Interviewer: The surface this nanobody covers on a Mycobacteriales thioesterase is mostly loops near the two ends of the chain, with some helix and strand alongside.

The target sequence is: MAVRGKHFELSGLEFLRALASGELEHSPIAHTLGFRVTEAKEGSATIELEPAEFLYNAVGSVHGGAVTAIADSAMGFAVSTTLPASVGYTTLDLNIRFLRPVTEETGTIRATGYAEHSGRTTATARAEIRDSDDRLLASATARCMILRPESS

The starting nanobody is: QVQLQESGGGLVQPGGSLRLSCAASGFLSNLITMSWVRQAPGEGREWVSSIITYSSSAYYDDSVKGRFTIARDNVKNTLYLLMDSLKSDDTAVYYCTTWKLNVEKLTLKRVWGQGTQVTVSS

The two are predicted to dock like this:
């Protein structure tokens, strides 16, 4: 018998919207790096990060790995928005190109992920990382594995 | 193999309190969420509350919000449901359930306990 209840098995889109509204708490990596989901739609998700010195590399800009982490998250979240309840994802590969350094002077950066192609077992996505002036700071692509319930 | 065992049910008067426990055993890695679900006689199963295993995020059906508290003891691997201000409508068998990631197959598995009876009557 099916279980009644809006929040028992959230679709990916429902879950991300609950993160964005503050109804649910973000994952540990989001707390560690200081990012949060601000918007989720079918096929896309937006993450914001405030650059800070605890994210810096030795030469005084946000570490490429930190930028990569929000790009990966935005792409995976975008894929997740297309998935029904009880179906997840995990990243298989990730490519990023850095176009401009990020510092505290950059201000808030936004990573927007877009799901591009979805098959039964894998999906592809891309992301763009921009500042408040909509200047492109980095771009990324990813492939994700789709995690399905065993009974399928 | 994850196994779930509920306990703590019983007979209580309206306005009373109970604490349900769900002991988890077996291979406990890769649990994603843990939930309480209830079923009254002749009714379908109703979601009560859930907690995300990697955080303290908990959420509740509107009918129990403010009265019930879900909690997890990571050391004992036990899920709790503290039920206060119980009403006759809360009478049901209460089940705990979880999702588990099978890292070798890259699949998800739903696991259920056997249930514990809560009866609220004067």
């Amino acid at each position: 018998m099916a279980v009644r209840g809006k929040h028992f098995e959230l679709s990916g889109l429902e879950f991300l919207r609950a993160l964005a509204s503050g109804e649910l708490e973000h994952s540990p990596i989001a707390h560690t790096l200081g990012f949060r989901v601000t918007e989720a739609k079918e096929g896309s998700a937006t993450i914001e990060l405030e650059p800070a010195e605890f994210l810096y590399n030795a030469v005084g800009s946000v570490h490429g790995g930190a930028v990569t982490a929000i790009a990966d998250s935005a792409m995976g979240f975008a894929v997740s928005t297309t998935l029904p309840a009880s179906v997840g994802y995990t990243t298989l590969d990730l490519n990023i190109r850095f176009l401009r350094p990020v510092t505290e002077e950059t201000g808030t950066i936004r990573a927007t992920g877009y799901a591009e192609h979805s098959g039964r077992t894998t999906a592809t996505a891309r992301a763009e990382i921009r500042d408040s002036d909509d200047r492109l700071l980095a771009s990324a692509t990813a492939r994700c594995m789709i995690l399905r319930p065993e009974s399928s | 193999q994850v196994q779930l065992q509920e306990s703590g049910g019983g007979l209580v008067q309206p306005g009373g309190s109970l604490r349900l426990s769900c002991a988890a055993s077996g291979f406990l890695s890769n649990l994603i969420t843990m939930s309480w679900v209830r079923q009254a006689p002749g009714e379908g199963r109703e979601w009560v509350s859930s907690i995300i295993t990697y955080s303290s995020s908990a959420y509740y059906d509107d009918s129990v919000k403010g009265r019930f508290t879900i909690a997890r003891d990571n050391v004992k691997n036990t899920l709790y449901l503290l039920m206060d201000s119980l009403k006759s409508d809360d009478t049901a068998v209460y089940y705990c359930t979880t999702w588990k990631l099978n890292v070798e197959k890259l699949t998800l598995k739903r696991v259920w306990g056997q249930g514990t009876q809560v009866t609220v009557s004067s």

How should we read the variants?

Designer: All structures and outcomes here are a model's predictions, plausible but untested by experiment. Each variant is compared with the template, the best design so far. Numbering is sequential along each chain, not by an antibody scheme.

Interviewer: In the binder's CDR2, S57 hydrogen-bonds to the backbone of target E25. What does S57G do?

Designer: It is predicted to be neutral, so the template stays. Glycine bonds to E25 through its own backbone, which may make the serine hydroxyl dispensable.

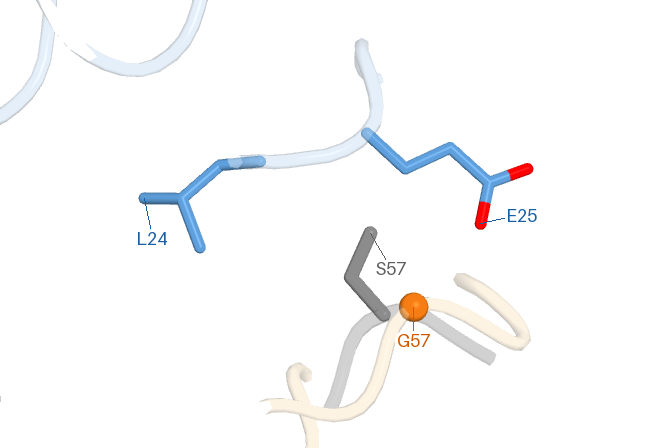
S57G beside target L24 and E25, with the old side chain gray, the new one orange and target residues blue. Only one of the repeated predictions is pictured each time, with dashes for its possible hydrogen bonds; a bond that most other predictions lack is treated as absent in the text.

Interviewer: And S57K, at that same contact with E25?

Designer: Predicted affinity is far lower, and serine stays. The complex cannot be modelled reliably, so contacts offer no explanation, though a long side chain may simply not fit.

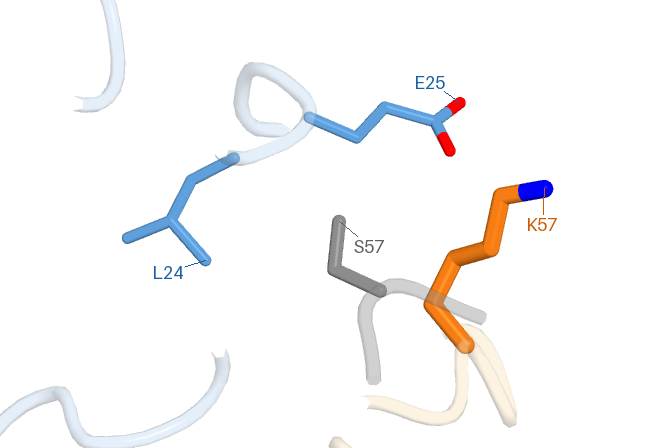
S57K beside target L24 and E25.

Interviewer: In CDR3, L101 only grazes target L147. What about L101V?

Designer: The prediction is essentially unchanged, and leucine is kept. Valine makes no lasting target contact, suggesting that the original touch contributes little.

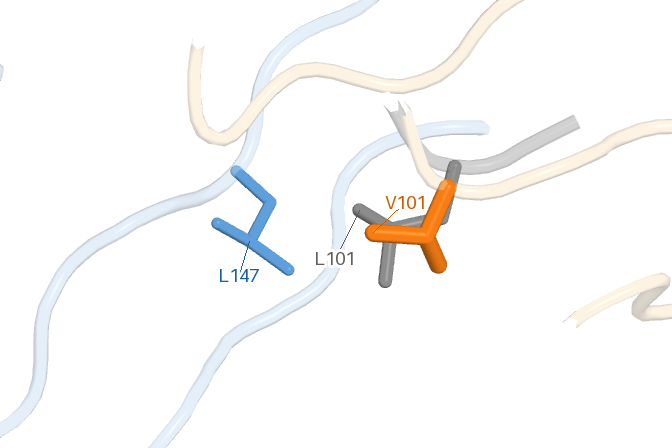
L101V with target L147.

Interviewer: Y59 in CDR2 rests against target H7 and L24. How does Y59M fare?

Designer: It is predicted to improve binding and becomes the template. Methionine keeps both contacts and adds target L10, perhaps because a flexible, nonpolar chain settles between the leucines more easily than a rigid ring.

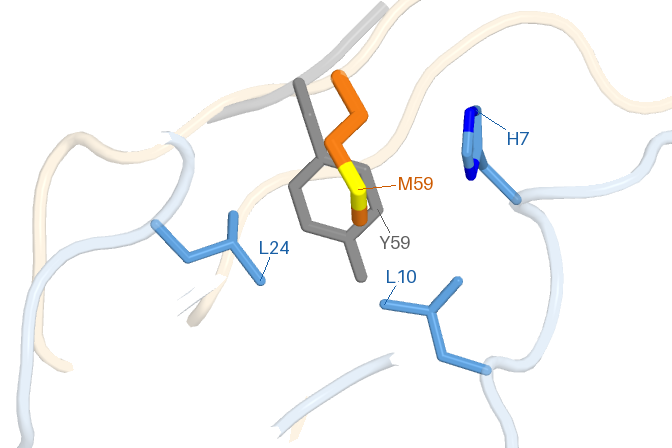
Y59M with target H7, L10 and L24.

Interviewer: R110 in CDR3 lies against target F8 and forms a salt bridge with E9. What happens with R110P?

Designer: The predicted effect is strongly negative, so arginine stays. Proline loses both interactions and merely brushes target E150 and S152. Binder S57 also loses contact with target L24, and M59 with L10. Removing the charge pair and constraining the backbone could both contribute.

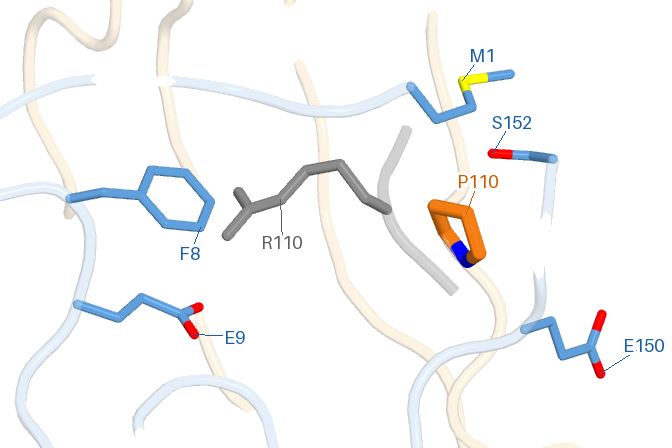
R110P with target M1, F8, E9, E150 and S152.

Interviewer: T53 in CDR2 has no persistent contact with the target. What about T53V?

Designer: It is predicted to be beneficial and joins Y59M in the template. Valine makes no persistent contact either, and binder M59 loses its contact with target H7, so the contacts do not explain the gain.

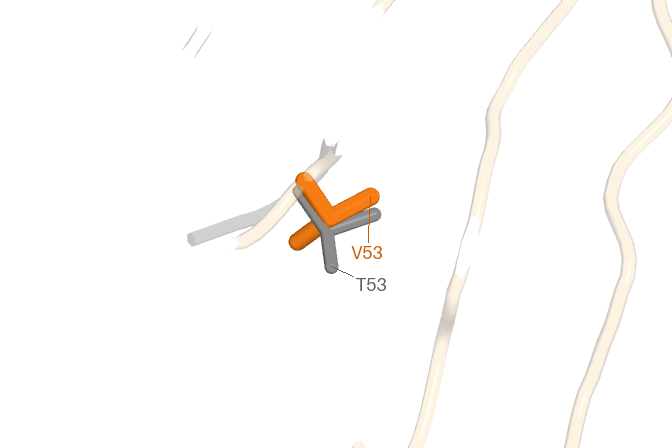
T53V, with no target residue near enough to draw.

Interviewer: L108 in CDR3 sits against target V87 and L147, and its backbone hydrogen-bonds to those of R148 and E150. What does L108P do?

Designer: It is predicted to impair binding severely and is dropped. No dependable pose emerges. Proline lacks an amide hydrogen, so it probably disrupts the backbone pairing.

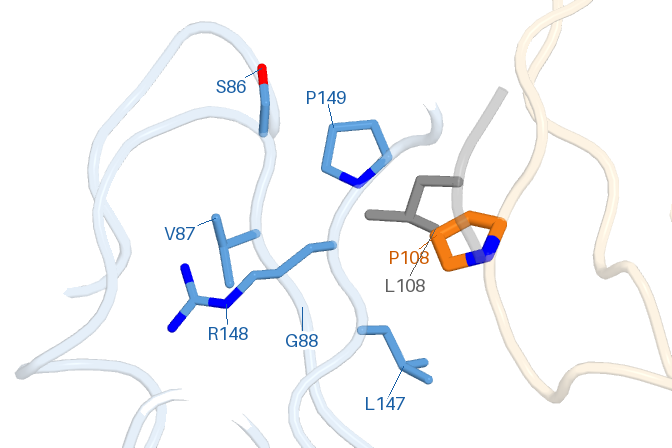
L108P with target V87, L147, R148 and their neighbours.

Interviewer: S50 in CDR2 just reaches target F8. And S50L?

Designer: It is inferior by the score, so serine remains. Leucine still only skims F8, while binder W47 trades contact with target G5 for K6. The added bulk may nudge the neighbouring framework contacts out of place.

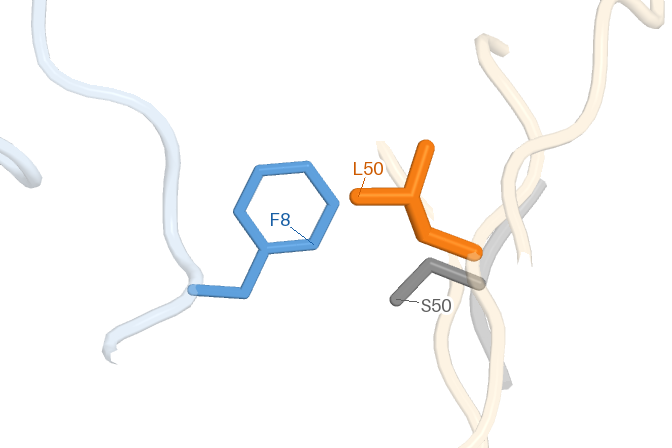
S50L with target F8.

Interviewer: With V53 now in the template, R110 still engages target F8 and E9. How does R110P fare here?

Designer: Again it is predicted to be highly deleterious and is discarded. Proline has only a glancing contact with target E150, which supports the idea that arginine's interactions matter in both backgrounds.

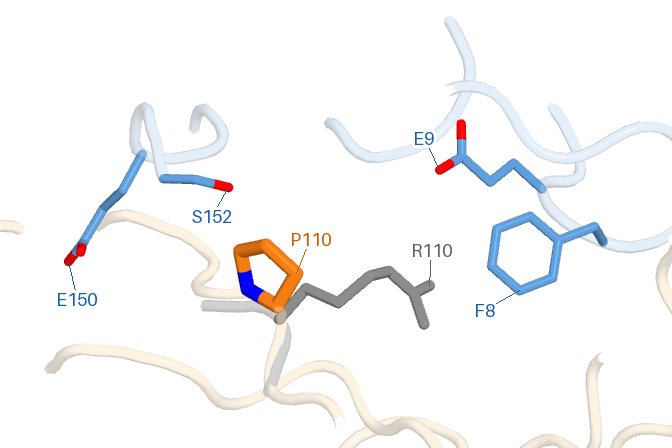
R110P with target F8, E9, E150 and S152.

Interviewer: Next door, binder K109 leans on target E150. What about K109H?

Designer: Predicted affinity is much lower, and lysine stays. The binder's placement is too uncertain to read contacts from. Histidine is shorter and mostly uncharged, so it may suit the acidic glutamate less well.

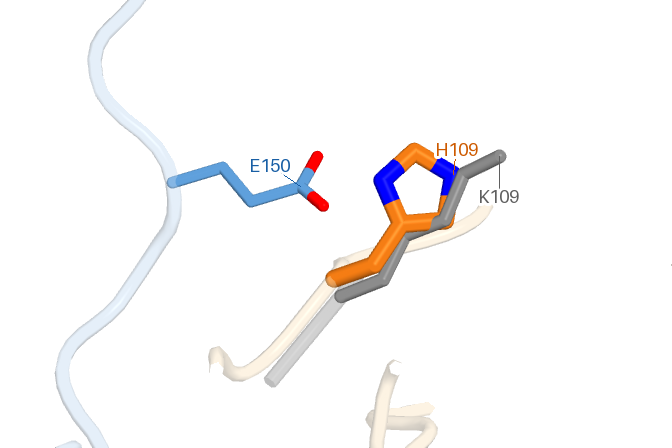
K109H with target E150.

Interviewer: W99 in CDR3 covers target S86 and P149. What does W99Q change?

Designer: The substitution is predicted to be neutral and is not carried forward. Glutamine hardly reaches S86, while binder N102 gains packing against target E150. That may compensate, or the large ring may add little.

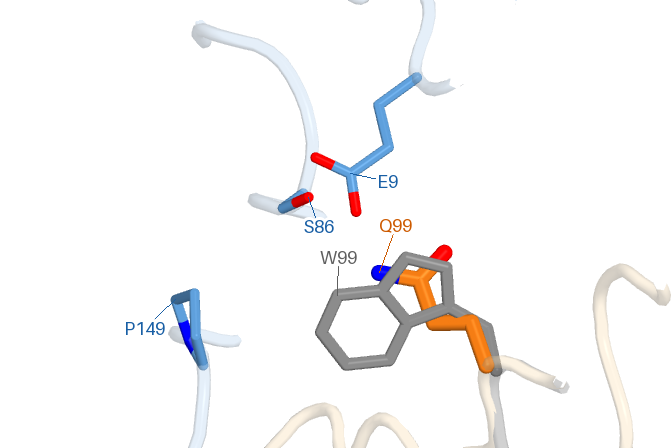
W99Q with target E9, S86 and P149.

Interviewer: Back at binder L108, with its backbone pairing and its contacts to target V87 and L147, what about L108W?

Designer: The predicted effect is negative, so leucine stays. Tryptophan keeps the backbone bonds and L147 but exchanges V87 for target P149, and binder S55 loses contact with target E25. The ring may be too bulky to sit where leucine does.

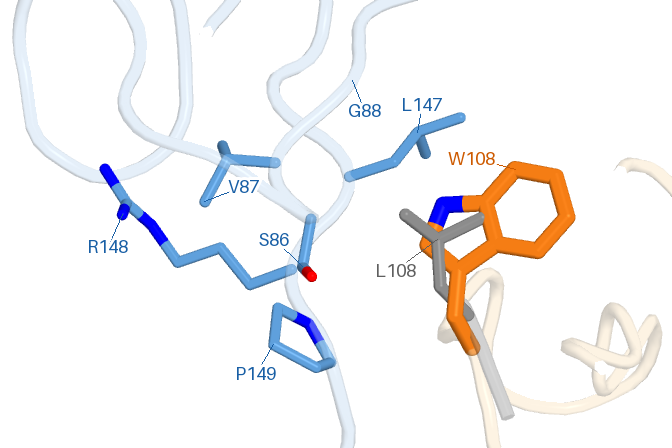
L108W with target V87, L147, P149 and their neighbours.

Interviewer: And L101M, where the binder's leucine lightly touches target L147?

Designer: It is about level by the score, leaving the template unchanged. Methionine makes fuller contact with L147. Since neither this nor valine shifts the prediction much, the position seems tolerant.

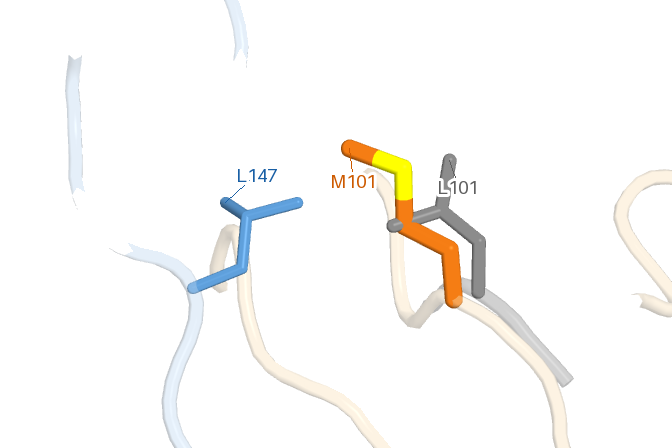
L101M with target L147.

Interviewer: I52 in CDR2 contacts target L24. What does I52Y do?

Designer: Predicted affinity is higher, and the substitution enters the template. Tyrosine keeps L24 and reaches target F15. Binder Y54 also gains F15 and M59 regains H7, although S55 loses E25. The larger aromatic side chain probably covers this hydrophobic patch more completely.

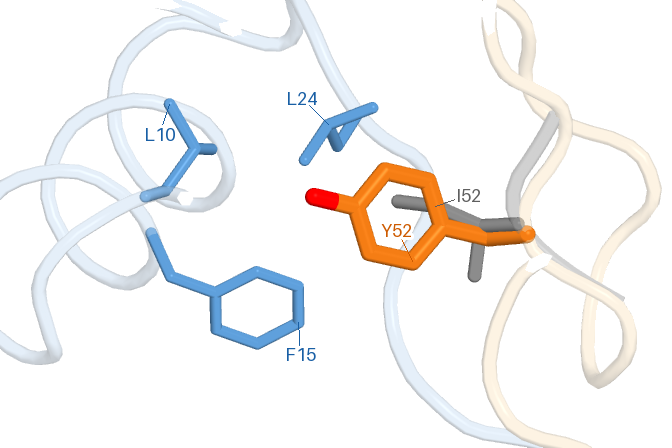
I52Y with target L10, F15 and L24.

Interviewer: What about L108Q, putting a polar side chain where the binder's leucine meets target V87 and L147?

Designer: It is predicted to impair binding and is not kept. Glutamine retains L147 and the backbone pairing, and adds a hydrogen bond to the backbone of target G88. However, it loses V87, and binder Y54 loses target F15, H26 and its bond to E25. Tryptophan also loses V87, so leucine's nonpolar fit there probably matters.

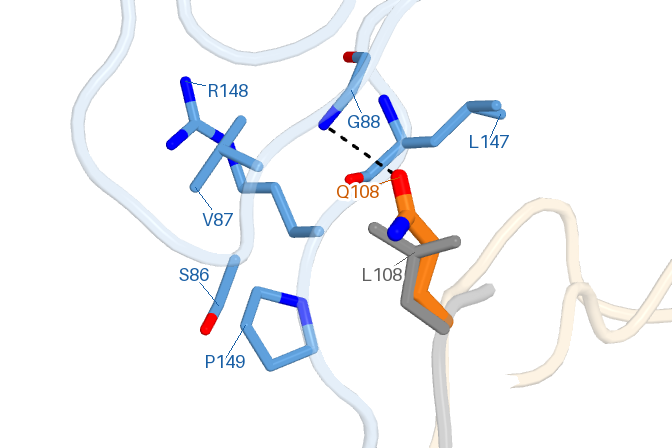
L108Q with target V87, G88, L147 and their neighbours.

Interviewer: Which design comes out best overall?

Designer: The one carrying I52Y+T53V+Y59M. It is far superior to the start by the score, and its interface is modelled with confidence.

Its sequence is: QVQLQESGGGLVQPGGSLRLSCAASGFLSNLITMSWVRQAPGEGREWVSSIYVYSSSAMYDDSVKGRFTIARDNVKNTLYLLMDSLKSDDTAVYYCTTWKLNVEKLTLKRVWGQGTQVTVSS

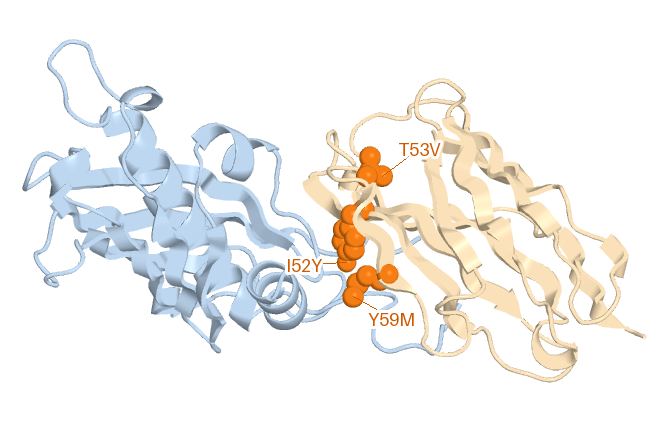
The whole final complex, with the target pale blue, the binder pale orange and the side chains of I52Y+T53V+Y59M as orange spheres.

Interviewer: So what does this target want from a binder?

Designer: The predictions favor a CDR2 that covers the patch around target F15 and L24, with an aromatic residue at 52 and a flexible, nonpolar one at 59. They also favor a small residue at 57 and, for unclear reasons, valine at 53.

In CDR3, they favor leucine at 108, with its backbone paired to target R148 and E150, and positive side chains at 109 and 110, beside target E150 and E9. Binder V37, R45, W47 and W112 hold the target's N-terminal stretch in the model, though no variant tests them.

Binder positions 99 and 101 tolerate the substitutions tried. The predictions argue against proline at 108 or 110, tryptophan or glutamine at 108, histidine at 109, lysine at 57 and leucine at 50.